The target is an Ecp2 effector protein-like domain-containing protein from Chaetomium, possibly just one domain of it.

Target sequence: MKASVLSKVAIATTWRFATATSAPLASEKREYNLCGDSTFVDESTGGSPLASDCEQLWRNNNQYPYHQLTLGVERPLVTWGTCAFSATAVVTPYLDGIWWTNIGDEDITDLVRDSISKFTRDGKVGARGTAECYDDTAIDWRIHHT

Starting minibinder: NEKEELKKEYKKEILIKAQIVQELMELHVENPEDEEKNKLYSKLIDKHIQGLKDTKKKYRKLLQ

The predicted pose of the binder on its target:
């Protein structure tokens, strides 16, 4: 976990929650597309999340513009109802010493939306894949039941 | 050899630009109310991400 980044933002994090209730509707918020092409693997089963919850997940994915991913630590980044999107960083061979990267909110939106389109079966969807991000770090991600 | 030194240079450039992108994203998030700064940070983020894409292409060609 990169405490130094979080500590620099700790006071700023509180302003985000305080101002979000009054944020201008016409805000020119930047959506972050930090990762490139991904593989897609179908993991839909009867235990998978509802596709409708995953639809709500990506449609309402606007709370954090990006998420920091630590090497080898998978965690849920965004959830809605039965649906969770989780990811972790994977070490690339030529970025020795780097143990984090970032995934953007637009990346998550695109991955979830595309997984729903590709793999929904009987109203449920599960998926996983691997993508490369802006700093050439690979990430693993999956869509799964909360 | 020269190929290995060039690989090291590209890796170093990727690391430096990735750190710049990280810092710009932090500035962008921390200044949501300053529209002019937000537009500037967004442009700089895009510029450096494009630079990273270009450097990654050169690095991958070198691996072939």
């Amino acid at each position: 976990m990169k405490a130094s980044v979080l500590s620099k933002v700790a006071i700023a994090t509180t302003w985000r929650f305080a101002t979000a209730t009054s944020a201008p509707l016409a805000s020119e918020k930047r959506e972050y597309n930090l990762c490139g092409d991904s593989t897609f693997v179908d993991e839909s089963t009867g235990g998978s999340p509802l596709a409708s919850d995953c639809e709500q997940l990506w449609r309402n994915n606007n709370q954090y513009p990006y998420h920091q991913l630590t090497l080898g630590v998978e965690r849920p980044l965004v959830t809605w109802g039965t649906c969770a999107f989780s990811a972790t960083a994977v070490v690339t061979p030529y970025l020795d010493g780097i143990w984090w990267t970032n995934i953007g909110d637009e990346d998550i939106t695109d991955l979830v939306r595309d997984s729903i389109s590709k793999f929904t079966r009987d109203g449920k969807v599960g998926a996983r894949g691997t993508a490369e991000c802006y700093d050439d770090t690979a990430i693993d991600w999956r869509i799964h039941h909360t | 050899n020269e190929k290995e030194e060039l690989k090291k240079e590209y890796k170093k450039e990727i690391l430096i630009k990735a750190q710049i992108v990280q810092e710009l994203m932090e500035l962008h998030v921390e200044n949501p109310e300053d529209e002019e700064k937000n537009k500037l940070y967004s442009k700089l983020i895009d510029k450096h991400i494009q630079g990273l894409k270009d450097t990654k292409k050169k690095y991958r060609k070198l691996l072939q």

All structures here are computed rather than measured, so every effect on binding is a prediction.

The first variant changes the binder's leucine 15 to glutamine, and predicted affinity stays about the same. Leu15, in helix 1, rests against the target's Ile98. With glutamine the binder shifts, and this side chain meets the target's Tyr94 instead, while binder Lys11 loses its contact with that ring. The trade appears to be even, and the starting sequence remains the working design.

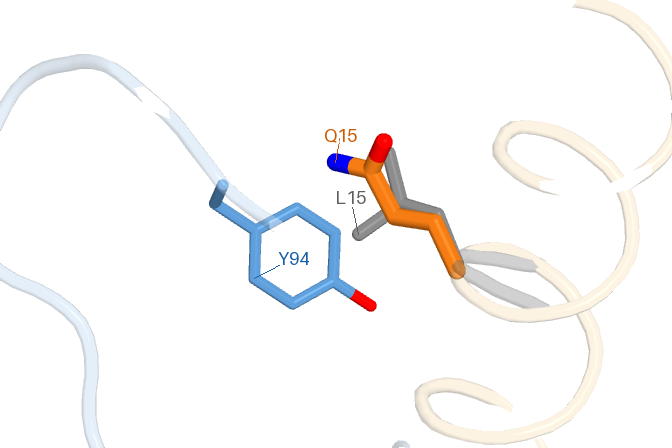
Leucine 15 to glutamine near target Tyr94, with the old side chain in gray, the new one in orange and target residues in blue. Here and below, any dashes link polar atoms that lie close in one sampled model; the description keeps to bonds found in a majority of the models.

Changing isoleucine 49 to glutamate in helix 2 is predicted to weaken binding greatly. Ile49 only grazes the target's Arg30, Asn33 and Leu34, yet the variant has no reliable bound pose. Such light contacts do not explain the loss. One possibility is that the site is too sheltered from water to accommodate a charge.

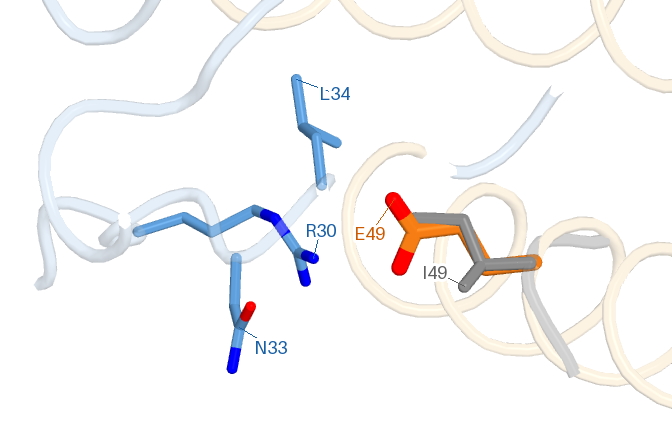
Isoleucine 49 to glutamate, overlaid on the earlier pose, with target Arg30, Asn33 and Leu34.

With lysine 56 changed to glutamate, the binder is expected to be much weaker. This helix 2 lysine lies against the target's Asp136, forms a salt bridge with it and hydrogen bonds to the backbone of target Cys133. The variant cannot be placed on the target with confidence. The reversed charge probably replaces an attraction to Asp136 with repulsion.

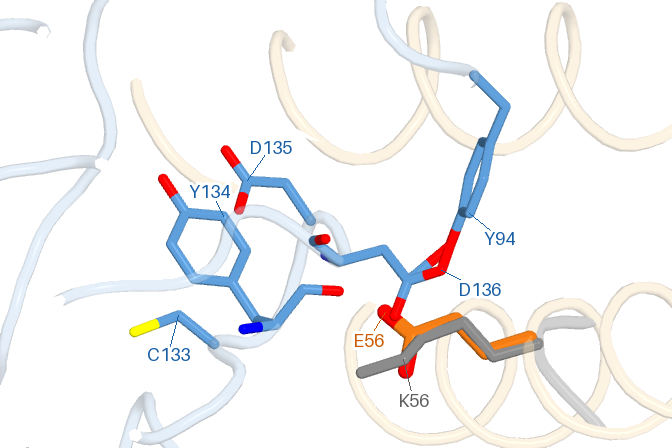
Lysine 56 to glutamate, overlaid on the earlier pose, with target Tyr94 and Cys133 through Asp136.

Predicted affinity decreases sharply on changing glutamine 22 to lysine. From helix 1, Gln22 hydrogen bonds to Asn102 on a target strand, whereas the lysine variant yields no dependable pose. A neutral amide can both donate and accept hydrogen bonds. Lysine is longer, charged and only a donor, which may make it a poor partner here.

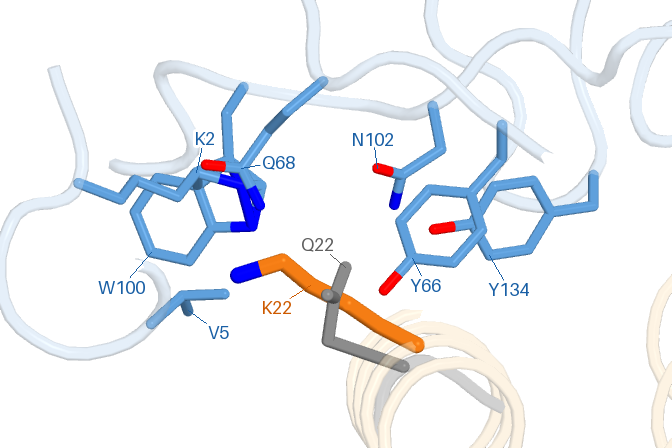
Glutamine 22 to lysine, overlaid on the earlier pose, among target residues including Gln68, Trp100 and Asn102.

At the same position, glutamine 22 to tyrosine is also predicted to weaken binding greatly. Again the bound arrangement is uncertain. Tyrosine can hydrogen bond, but its hydroxyl sits at the end of a bulky, rigid ring. Together, the two variants suggest that the site beside target Asn102 favors glutamine's particular size and bonding geometry.

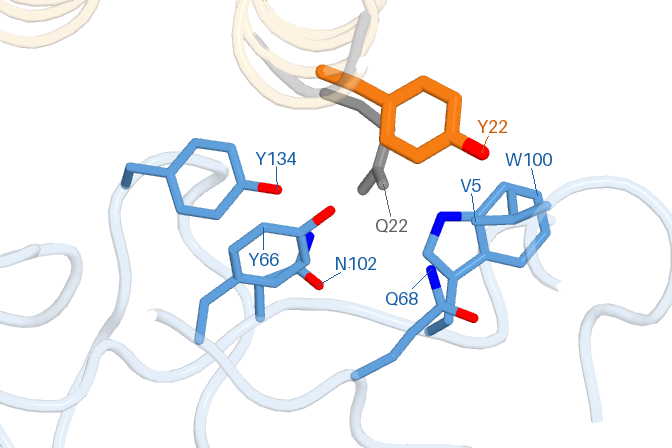
Glutamine 22 to tyrosine, overlaid on the earlier pose, with target residues including Tyr66, Trp100 and Asn102.

The variant that changes methionine 25 to leucine is expected to be a weaker binder. Met25, in helix 1, nestles among the target's Tyr32, Leu34, Tyr66 and Asn102. Leucine reaches the same residues, but the binder moves. Its Gln22 gains a hydrogen bond to target Gln68, while its Ser42 loses one to target Arg30 and its Lys11 leaves target Tyr94. Methionine's flexible, unbranched chain may fit this spot without forcing those adjustments.

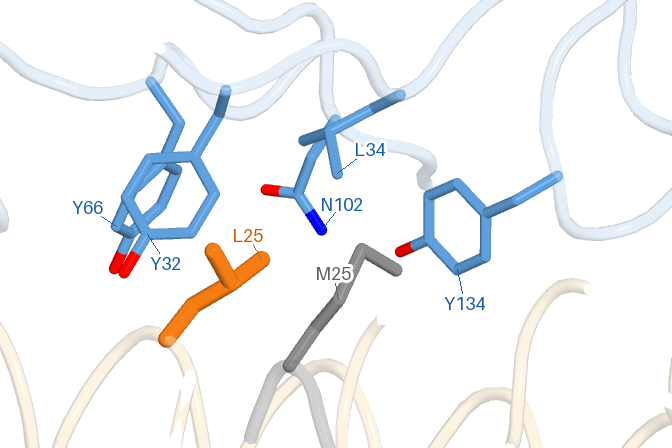
Methionine 25 to leucine among target Tyr32, Leu34, Tyr66, Asn102 and Tyr134.

Substituting histidine 28 to phenylalanine brings a large decrease in predicted affinity. His28, late in helix 1, lies against the target's Arg30 and Tyr32 and hydrogen bonds to the latter. No trustworthy pose emerges with phenylalanine. It keeps a flat ring but has no polar atoms, so the missing hydrogen bond is a likely cause. The working design is still the starting sequence.

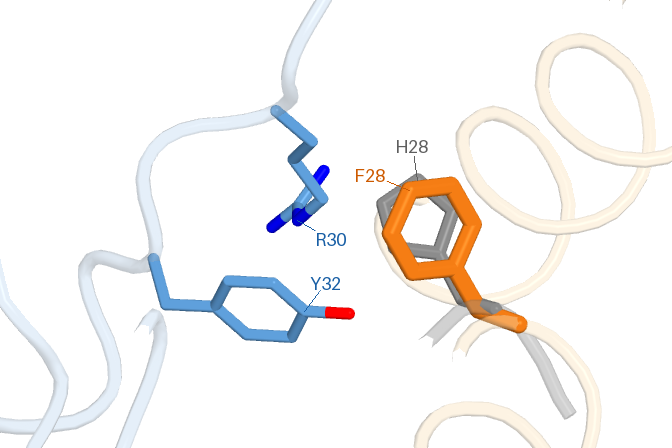
Histidine 28 to phenylalanine, overlaid on the earlier pose, beside target Arg30 and Tyr32.

Changing alanine 18 to arginine is predicted to strengthen binding greatly. The small helix 1 alanine touches only the target's Asp135. Arginine forms a salt bridge with that aspartate, lies along target Ile98 and Trp100, and hydrogen bonds to the Trp100 backbone. The pose adjusts as well: binder Lys11 moves from target Tyr94 to Leu95, binder Ile49 meets target Tyr134, and binder Ser42 adds a backbone hydrogen bond to target Arg30.

Arginine seems well matched to this site, since its long chain can cover nonpolar surface while its charged tip serves both an acid and a backbone group. Arg18 joins the working design.

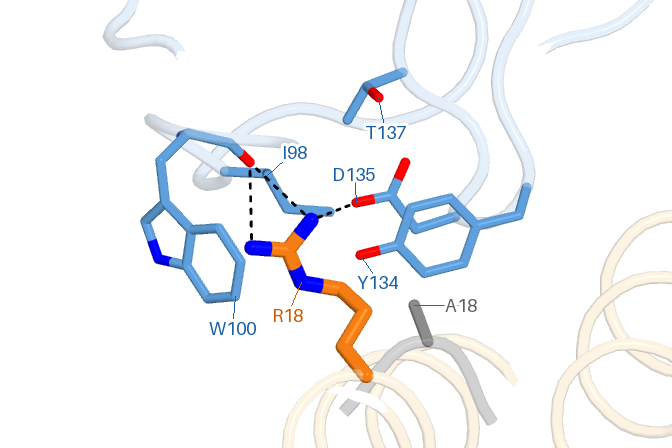
Alanine 18 to arginine with target Ile98, Trp100, Tyr134, Asp135 and Thr137.

When leucine 52 goes to tryptophan, predicted affinity decreases steeply. Leu52, in helix 2, sits against the target's Tyr134, which the larger tryptophan scarcely reaches. Binder Tyr10 gains contacts with target Tyr94 and Asp136, but binder Ser42 and Asp46 lose their hydrogen bonds and salt bridge to target Arg30. The indole is probably too bulky to settle here, and the disturbance carries along the helix.

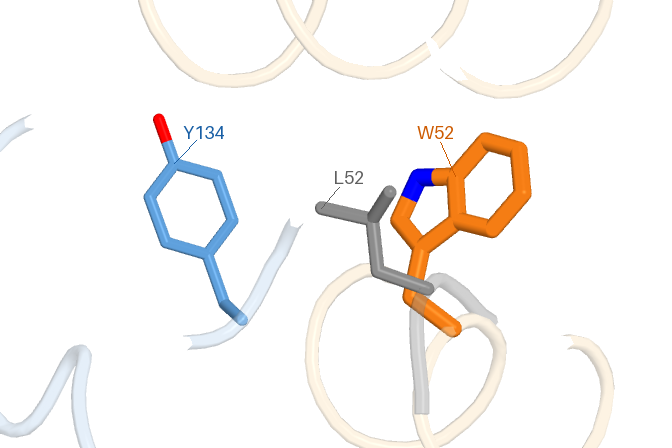
Leucine 52 to tryptophan beside target Tyr134.

The substitution of proline 32 to leucine leaves predicted binding essentially unchanged. Pro32 is in the loop between the binder's helices and only brushes the target's Ser27. Leucine makes no lasting contact, so this position seems to contribute little to the interface. The working design keeps proline.

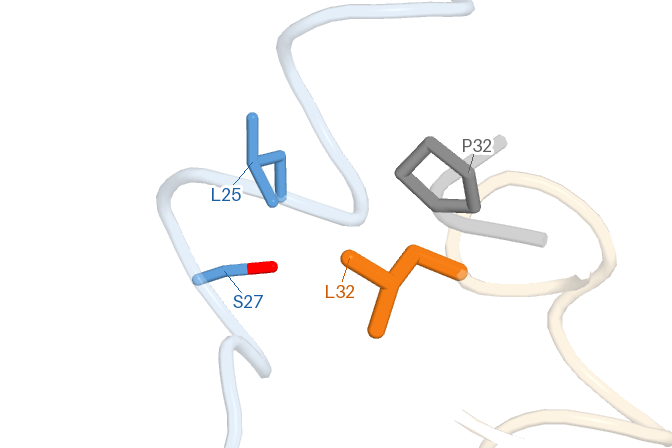
Proline 32 to leucine near target Leu25 and Ser27.

Changing leucine 63 to phenylalanine, at the end of helix 2, gives what is expected to be a stronger binder. Both side chains lie against the target's Tyr94, but an aromatic ring may offer that tyrosine a broader surface. As the pose shifts, binder Tyr10 gains a hydrogen bond and binder Lys56 a salt bridge, both to target Asp136. Binder Tyr59 and Arg60 give up interactions with target Tyr94, and Arg60 also loses its salt bridge to target Glu132. Phe63 is carried forward alongside Arg18.

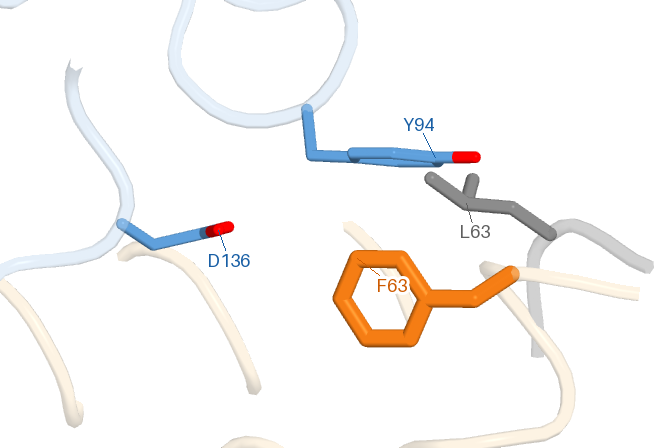
Leucine 63 to phenylalanine with target Tyr94 and Asp136.

Predicted affinity increases with leucine 52 to valine. The smaller side chain keeps both of leucine's contacts in the working design, with the target's Tyr134 and Asp135. Binder Ile14 also comes against Asp135, although binder Lys56 loses its packing and salt bridge with target Asp136. The contacts alone do not settle the reason, but the tryptophan and valine variants together suggest a tight space that suits a compact side chain. The working design now carries Arg18, Val52 and Phe63.

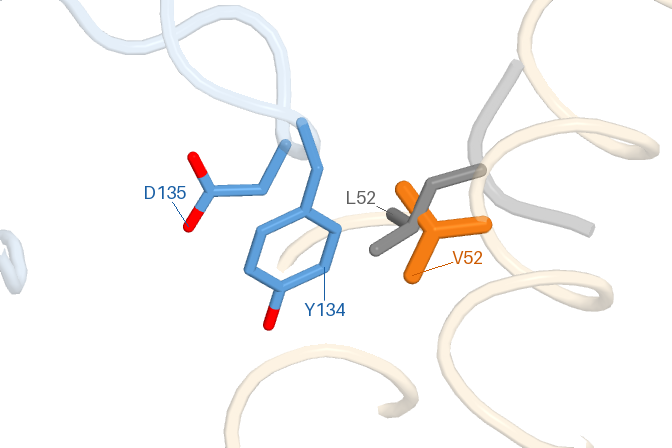
Leucine 52 to valine against target Tyr134 and Asp135.

Reverting arginine 18 to alanine is predicted to weaken binding by a wide margin. Alanine still touches the target's Asp135, but the salt bridge, the backbone hydrogen bond and the packing on target Ile98 and Trp100 all disappear. Farther along helix 1, Lys7 and Tyr10 come off the target's Tyr94, and Tyr10 also leaves target Leu95. Binder Lys56 recovers its salt bridge to target Asp136, which evidently does not compensate. Arg18 appears to anchor the helix, and it is retained.

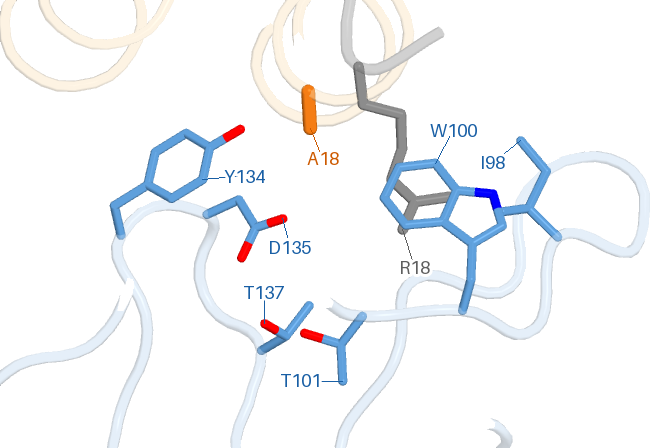
Arginine 18 to alanine with target residues including Ile98, Trp100 and Asp135.

Changing leucine 62 to methionine has little effect on predicted affinity. Leu62, near the end of helix 2, touches the target's Tyr94 and hydrogen bonds to it through the binder backbone. Methionine holds no steady contact, while binder Lys56 regains its packing on target Asp136. The contacts at position 62 therefore look dispensable, and the working design stays as it is.

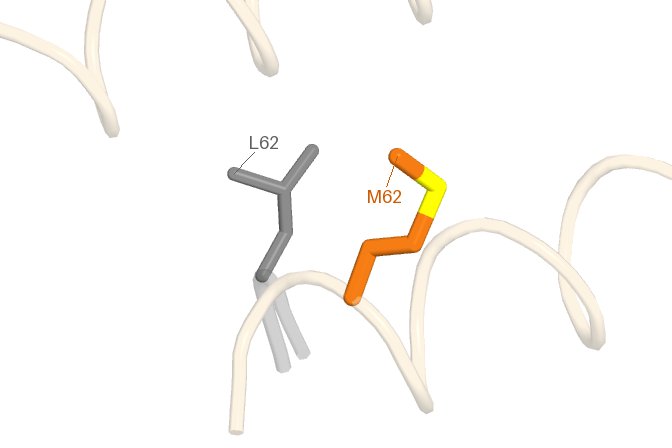
Leucine 62 to methionine, with no target residue near enough to be drawn.

Returning phenylalanine 63 to leucine is expected to make a weaker binder. In the working design, Phe63 rests on the target's Tyr94 and Asp136, and leucine now keeps hold of neither. Binder Lys7 and Tyr10 also lose their packing on the target loop around Tyr94, although binder Lys11 picks up Tyr94 and binder Lys56 re-engages Asp136. The ring may help organize this whole end of the interface, so Phe63 stays.

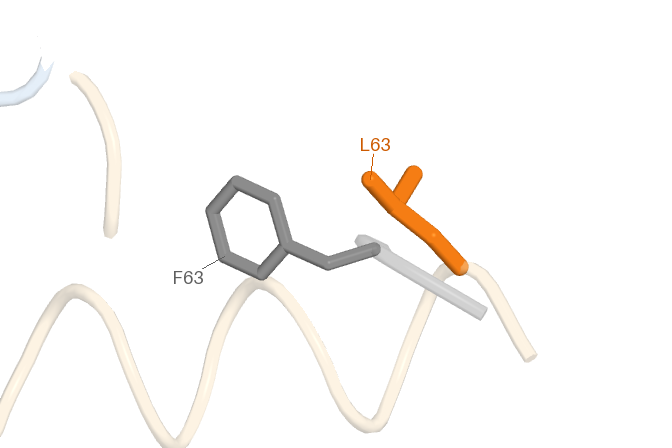
Phenylalanine 63 to leucine, with no target residue close enough to show.

Predicted affinity decreases when histidine 28 is changed to tryptophan. The larger ring stays against the target's Arg30 and reaches target Pro65, but it neither touches nor hydrogen bonds to target Tyr32. The binder shifts, losing the backbone hydrogen bond from its Ser42 to Arg30 and the packing of its Lys7 and Tyr10 on target Tyr94. As with phenylalanine, an aromatic ring alone seems insufficient without a polar atom placed to meet Tyr32.

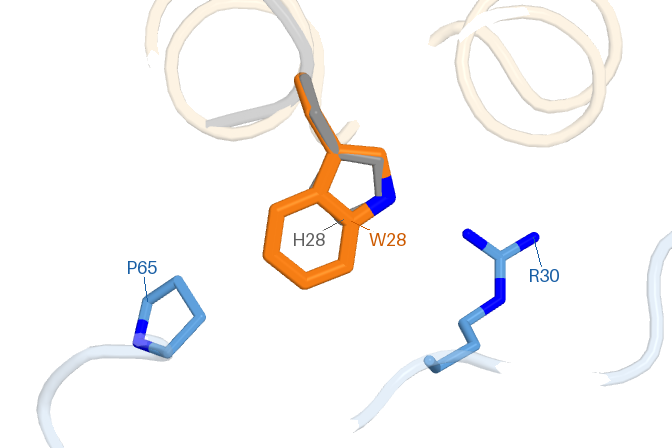
Histidine 28 to tryptophan beside target Arg30 and Pro65.

With valine 29 changed to glutamate, binding is predicted to be about as strong as before. Val29, at the end of helix 1, contacts the target's Pro65 and Tyr66. Glutamate keeps Pro65 and exchanges Tyr66 for packing and a hydrogen bond with target Tyr32. Meanwhile binder His28 loses its packing on Tyr32, binder Leu62 leaves target Tyr94, and binder Lys56 touches target Asp136. The gains and losses apparently cancel, and valine is kept.

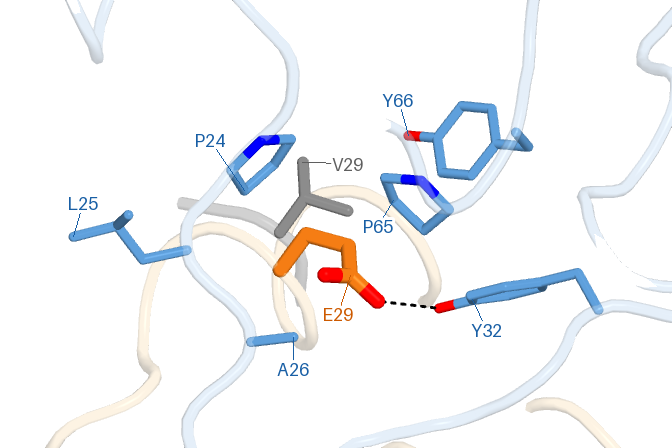
Valine 29 to glutamate with target residues including Tyr32, Pro65 and Tyr66.

The variant that takes arginine 18 to histidine is expected to be a far weaker binder. Histidine still lies against the target's Ile98, Trp100 and Asp135, and it hydrogen bonds to Asp135 and target Tyr134. However, it makes neither the salt bridge nor the bond to the Trp100 backbone. The pose shifts, separating binder Tyr10 from target Asp136 and binder Lys11 from target Leu95 and the Asp96 backbone. Being shorter and mostly uncharged, histidine probably cannot span the site as arginine does.

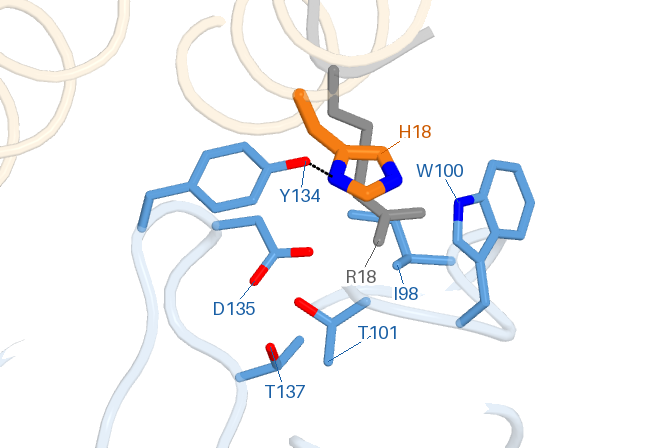
Arginine 18 to histidine with target residues including Ile98, Trp100, Tyr134 and Asp135.

The best design overall combines alanine 18 to arginine, leucine 52 to valine and leucine 63 to phenylalanine. Its interface is modeled with confidence, and it is expected to be a much stronger binder than the starting sequence.

Final sequence: NEKEELKKEYKKEILIKRQIVQELMELHVENPEDEEKNKLYSKLIDKHIQGVKDTKKKYRKLFQ

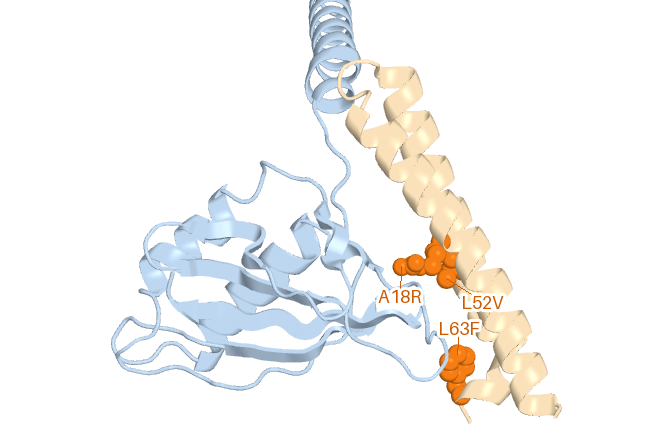
The final complex, with the target in pale blue, the binder in pale orange and the side chains that differ from the start as orange spheres.

Against this target, the predictions favor a long, positively charged side chain at binder position 18, where arginine links target Asp135 to the Trp100 backbone. Along the same helix, they favor glutamine at 22 for target Asn102, a flexible methionine at 25 among target Tyr32, Leu34 and Tyr66, and histidine at 28 to hydrogen bond with Tyr32. On helix 2, they favor a compact hydrophobic residue at 52 beside target Tyr134 and an aromatic ring at 63 against target Tyr94. In the final model, binder Lys7, Tyr10 and Lys11 also hold the target loop from Pro93 to Asp96, and binder Ser42 and Asp46 hold target Arg30, though none of these was substituted.

Binder positions 15, 29, 32 and 62 each tolerate the one alternative tried. The predictions argue against glutamate at 49 or 56, tryptophan at 52, a shorter side chain at 18, lysine or tyrosine at 22, leucine at 25, and larger rings at 28 that give up the hydrogen bond to target Tyr32.